Substitutions in a nanobody against a MobA-like NTP transferase

The target is a MobA-like NTP transferase domain-containing protein from Bacillaceae: MTGIFAVILASGQSTRMGTPKLLLPWKGISIIEHILSNTFLFPFEGVKVVVPDSNVPLKRIVSTFPCDPINNHYPELGMGYSLSLAIRSLPPDAQAALILLGDQPKLHSDDIQNICESFLQKFLTKNEKSIIQMKYRDGFVGHPTLFSSHFFRELASINGDKGGKDIIRNNRRFLSHCLSEYPYPKDIDTPEDYQRLMIEGD

The starting nanobody, numbered sequentially along its chain, is: QVQLQESGGGLVEAGGSLRLSCLGSGLIDSFDSVGWFRQAPGKEREFVASILLDEDFTNYADSVKGRFTISRDNAKNTVYLQMSSLKPEDTAVYYCAGNEEWSSIVWGQGTQVTVSS

All structures and binding effects described here are computed predictions, not experimental measurements.

Q: Glu101, in the binder's CDR3, lies against the target's His143 and Gly164 and hydrogen-bonds to the backbone of Gly164 and Lys165. What does Glu101Ala do?

A: Predicted binding is much stronger, and the substitution is kept. Ala101 rests on the target's Gly142, and its backbone hydrogen-bonds to His143. Elsewhere, binder Ser33 and Asn59 gain hydrogen bonds and Glu100 meets target Lys165, although some other contacts are lost. A small side chain probably lets the loop settle better against the target.

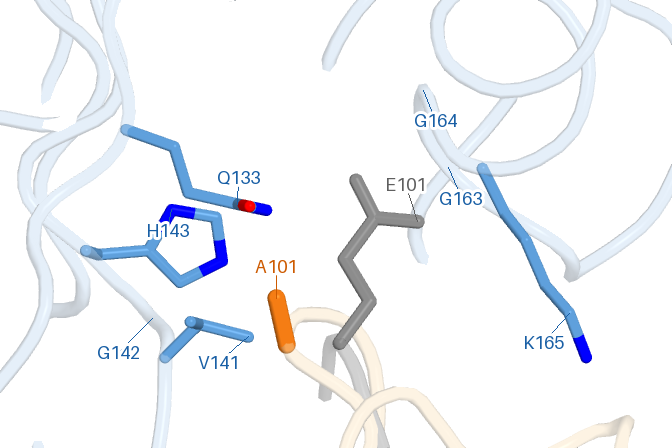
Glu101Ala near target Gly142, His143, Gly164 and Lys165, with the old side chain gray, the new one orange and target residues blue. These views use one predicted model apiece and draw its polar contacts as dashes; the text follows the consensus of the predictions, so the two can differ.

Q: Gly35, in the binder's CDR1, only grazes the target's Phe140. How does Gly35Met compare with the best design so far?

A: It scores far below, and Gly35 stays. The model finds no reliable placement for the binder, so there are no new contacts to inspect. There may be too little room beside Phe140 for a long side chain.

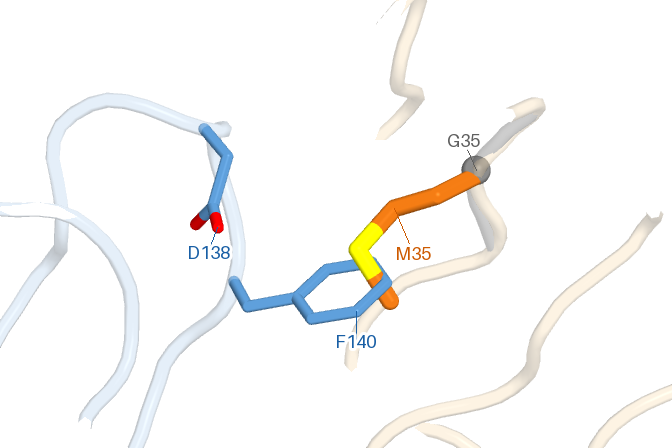
Gly35Met, overlaid on the earlier design's pose, with target Asp138 and Phe140.

Q: The binder's Glu100, in CDR3, leans on Lys165 in a target helix. What happens with Glu100Trp?

A: The variant is far less likely to bind, by the model, and is dropped. Its position on the target becomes uncertain. Either the bulky ring or the loss of negative charge beside a lysine could be responsible.

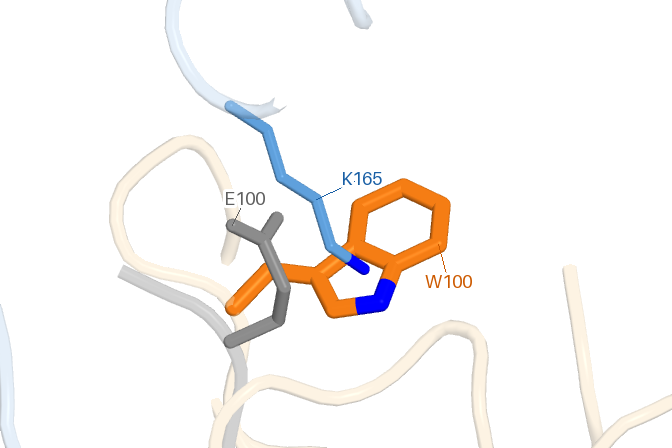
Glu100Trp beside target Lys165.

Q: Further along CDR3, binder Ser104 hydrogen-bonds to Asp189 in a target loop. What is the effect of Ser104Pro?

A: It is predicted to be helpful and is carried forward. Pro104 gives up the hydrogen bond and only brushes the target's Arg16 and Asp187, so the contacts do not explain the gain.

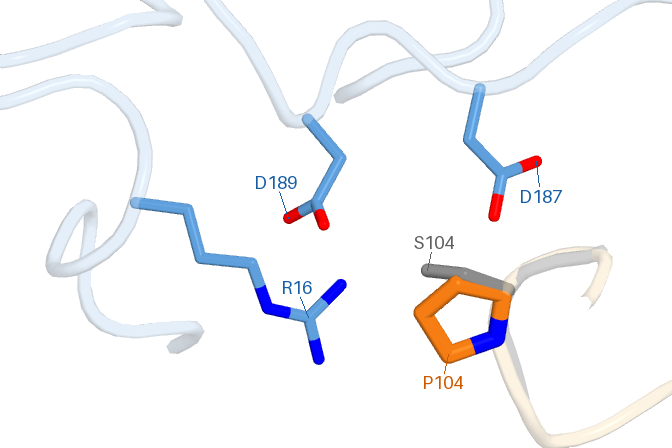
Ser104Pro with target Arg16, Asp187 and Asp189.

Q: This trial changes both binder Gly35, at the edge of target Phe140, and binder Glu100, against target Lys165. How does Gly35Arg/Glu100Phe fare?

A: Predicted binding is much weaker, and neither substitution is kept. No dependable complex emerges. The blame cannot be divided, though the result echoes the earlier trials with large side chains at each position.

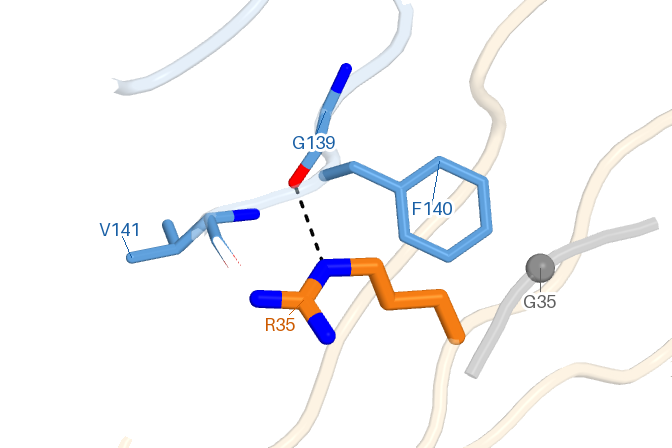
Gly35Arg with target Gly139, Phe140 and Val141.

Q: Leucine is uncharged and closer in size to glutamate. With binder Glu100 still resting on target Lys165, what does Glu100Leu do?

A: It is predicted to be very harmful, so Glu100 remains. Again the model cannot place the binder with confidence. Bulk alone now seems an unlikely explanation. Every replacement tried here is hydrophobic and removes the acid, which suggests that a negative charge suits the area around Lys165.

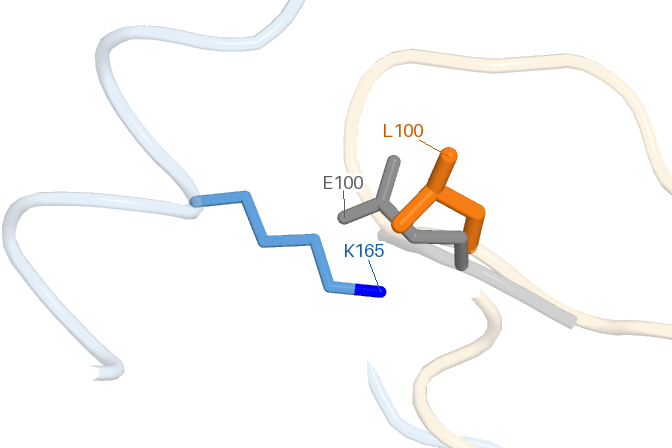
Glu100Leu beside target Lys165.

Q: Asn59, in the binder's CDR2, hydrogen-bonds to the backbone of the target's Arg137. What follows from Asn59Phe?

A: The variant is predicted to bind more weakly and is set aside. The ring lies on the target's Asp138 and Gly139 but cannot make the hydrogen bond. Binder Trp102 gains contact with target Thr145, while binder Ala97 leaves Phe140. This polar stretch probably suits an amide better than an aromatic ring.

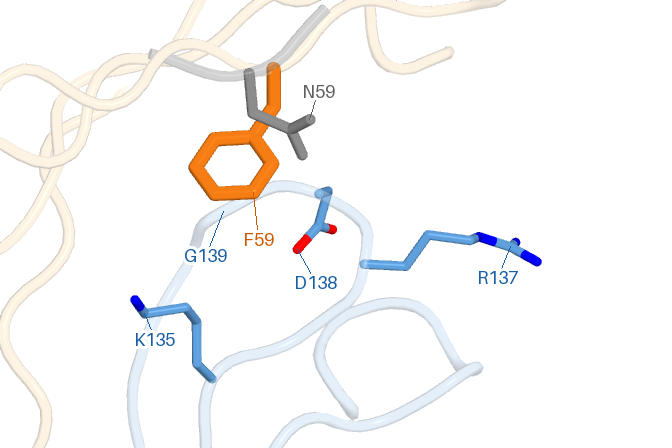
Asn59Phe with target Arg137, Asp138 and Gly139.

Q: The binder's Asp32, in CDR1, touches the target's Val141 and forms a salt bridge with Arg169. How does Asp32Thr perform?

A: It scores far below the best design so far and is discarded. The model offers no trustworthy arrangement of the pair. Threonine cannot form a salt bridge, so losing the charge that faces this basic helix is a likely cause.

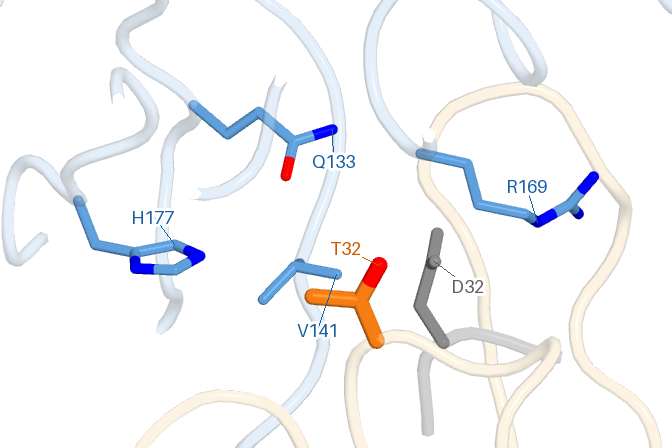
Asp32Thr with target Val141 and Arg169.

Q: The backbone of binder Asp29, in CDR1, hydrogen-bonds to target Arg169, while binder Glu55, in CDR2, forms a salt bridge with target Lys135. What comes of Asp29Phe/Glu55Arg?

A: The variant is predicted to bind much more weakly, and both original residues stay. Phe29 finds no lasting contact, and Arg55 trades the salt bridge for a position near the target's equally positive Arg172. Repulsion is a plausible cause, but this trial does not separate the two substitutions.

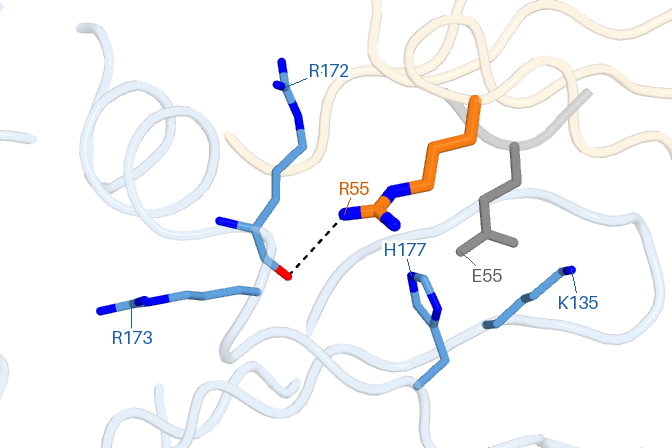
Glu55Arg with target Lys135, Arg172 and Arg173.

Q: Asp54, in the binder's CDR2, lies against the target's Arg172 and forms a salt bridge with it. What does Asp54Tyr do?

A: Binding becomes more likely, by the model, and Tyr54 is adopted. The tyrosine spreads across the target's Arg172, Leu175 and His177 and hydrogen-bonds to His177. Arginine offers a flat surface as well as a charge, and the broader packing and new hydrogen bond appear to outweigh the lost salt bridge.

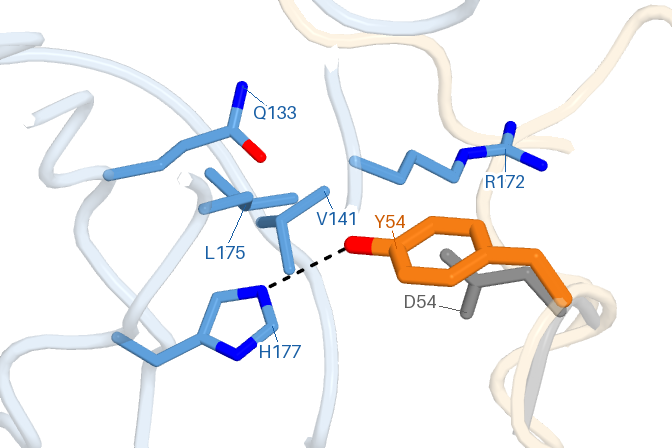
Asp54Tyr with target Arg172, Leu175 and His177.

Q: Binder Ser30, in CDR1, hydrogen-bonds through its backbone to target Lys165, and binder Phe57, in CDR2, makes only slight contact with target Lys135. What is the result of Ser30Asp/Phe57Ser?

A: Predicted binding is stronger, and both substitutions are carried forward. Asp30 forms a salt bridge with Lys165 and a backbone hydrogen bond to target Arg169, while Ser57 hydrogen-bonds to Lys135. Each lysine gains a suitable polar partner, which may explain the improvement, though neither substitution can be credited alone.

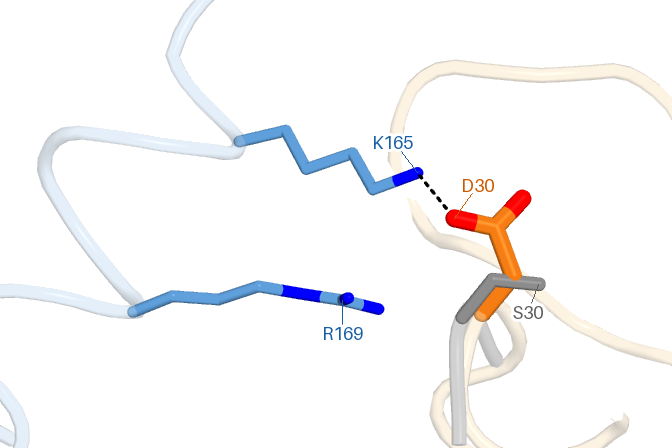
Ser30Asp with target Lys165 and Arg169.

Q: Binder Asp32 pairs with target Arg169, and both it and Leu52, in CDR2, touch target Val141. How does Asp32Trp/Leu52Met turn out?

A: The pair is predicted to be very harmful and is not kept. Trp32 covers the target's Val141, Gly142, His143 and Ile168, and Met52 touches Val141 and His177. However, the salt bridge disappears, as does the hydrogen bond from binder Tyr54 to His177. Met52 may contribute, but the result fits Asp32Thr in suggesting that position 32 needs its charge.

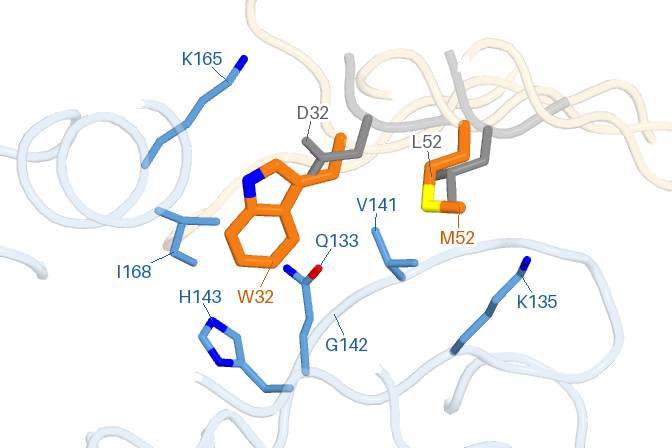
Asp32Trp/Leu52Met with target Val141, Gly142, His143 and Ile168.

Q: Ile105, in the binder's CDR3, sits against the target's Phe140 and Tyr184. What does Ile105Met do?

A: It is predicted to be harmless, with no clear gain, so the best design so far is unchanged. Met105 meets the same rings, while contacts elsewhere are both gained and lost. Either hydrophobic side chain seems to serve.

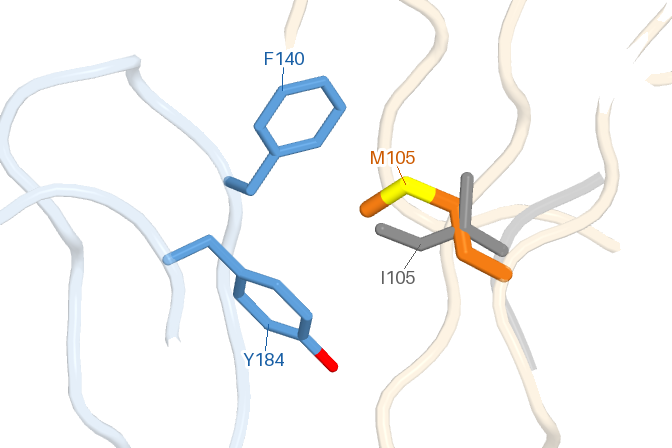
Ile105Met with target Phe140 and Tyr184.

Q: Binder Ser33, in CDR1, and Asn99, in CDR3, both touch target Phe140, and they hydrogen-bond to the backbone of target Gly139 and Val141, respectively. Binder Ile105 lies on Phe140 and Tyr184. What happens with Ser33Thr/Asn99Leu/Ile105Met?

A: This variant is predicted to bind more tightly, and all three substitutions are kept. Thr33 stays on Phe140 and hydrogen-bonds to the backbone of both Gly139 and Val141. Leu99 joins Met105 against Phe140 and Tyr184. Threonine seems to take over the asparagine's hydrogen bond while leucine adds nonpolar packing. Since Ile105Met alone made little difference, the gain probably involves one or both of the others.

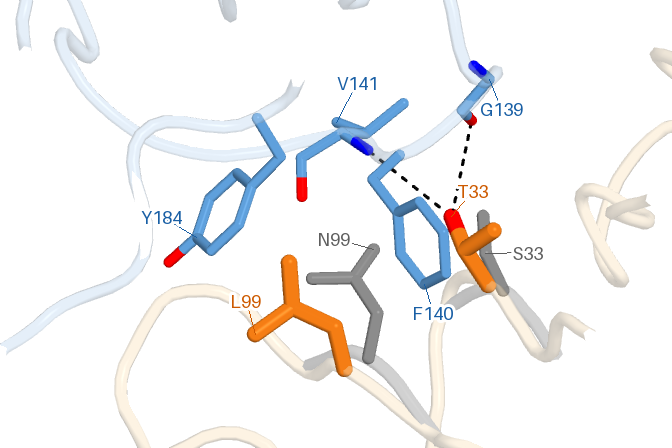
Ser33Thr/Asn99Leu with target Gly139, Phe140, Val141 and Tyr184.

Q: Binder Asp29 still hydrogen-bonds through its backbone to target Arg169. How does Asp29Thr compare?

A: It scores about level with the best design so far and is not adopted. Thr29 makes the same backbone hydrogen bond, which needs no particular side chain. This hints that the lost charge at position 29 was not the main problem in Asp29Phe/Glu55Arg.

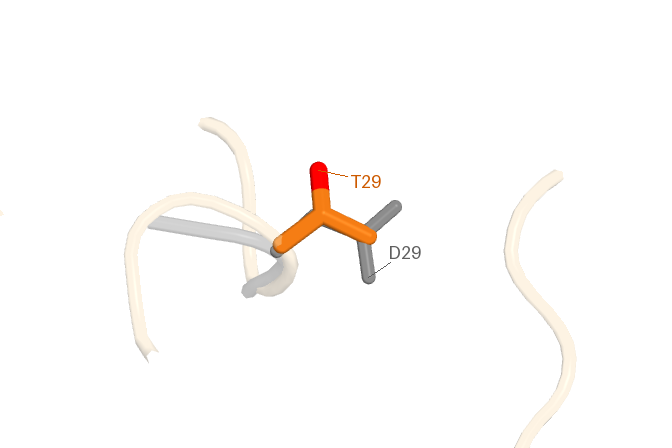
Asp29Thr, with no target residue close enough to be drawn.

Q: The binder's Pro104 now rests on the target's Asp189. What is the effect of Pro104Arg?

A: Predicted binding is essentially unchanged, and Pro104 stays. Arg104 forms a salt bridge with Asp189 but also lies against the target's positive Arg16, so attraction and repulsion may cancel. Because a flexible arginine does about as well, proline's rigidity does not appear essential.

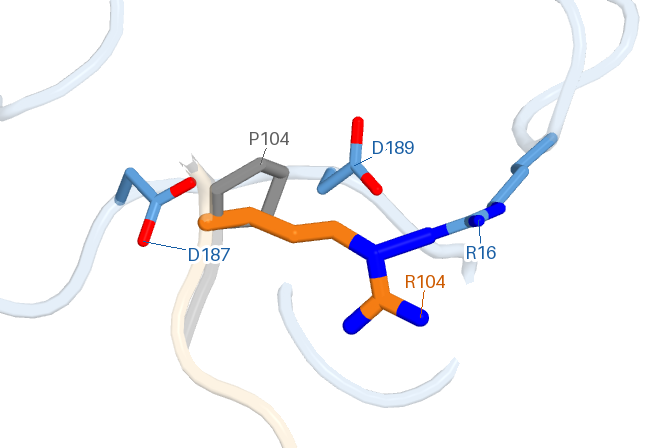
Pro104Arg with target Arg16, Asp187 and Asp189.

The best design overall carries Ser30Asp/Ser33Thr/Asp54Tyr/Phe57Ser/Asn99Leu/Glu101Ala/Ser104Pro/Ile105Met. It is predicted to bind much more tightly than the starting nanobody, with a confidently modelled interface.

Its sequence is: QVQLQESGGGLVEAGGSLRLSCLGSGLIDDFDTVGWFRQAPGKEREFVASILLYEDSTNYADSVKGRFTISRDNAKNTVYLQMSSLKPEDTAVYYCAGLEAWSPMVWGQGTQVTVSS

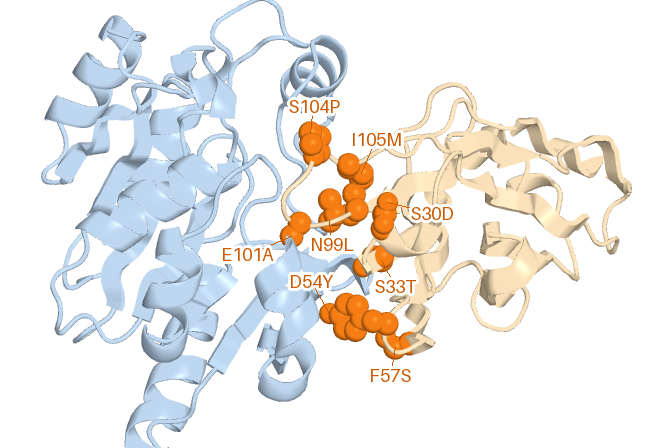
The whole final complex, with the target pale blue, the binder pale orange and side chains that differ from the start as orange spheres.

For this target, the predictions favor hydrophobic side chains around its Phe140 and Tyr184, supplied by binder Leu99 and Met105 along with framework Phe37 and Phe47. Binder Trp102, never varied, makes broad contact with target residues including Met79, Leu83, Ile99, Phe147 and Ile168. The predictions also favor a small residue at binder position 101 against target Gly142 and His143, and tyrosine at 54 over target Arg172, Leu175 and His177.

Facing the target's basic Lys165, Arg169 and Arg172, they favor acids at binder positions 32 and 100, and accommodate another at 30. Binder Glu55 and Ser57 partner target Lys135, while Thr33 hydrogen-bonds to the backbone of the target's Gly139 and Val141. Binder position 29 tolerates aspartate or threonine, and 104 proline or arginine.

The predictions argue against large side chains at binder position 35, removing the acid at 32 or 100, phenylalanine at 59 and, less certainly, a positive charge at 55.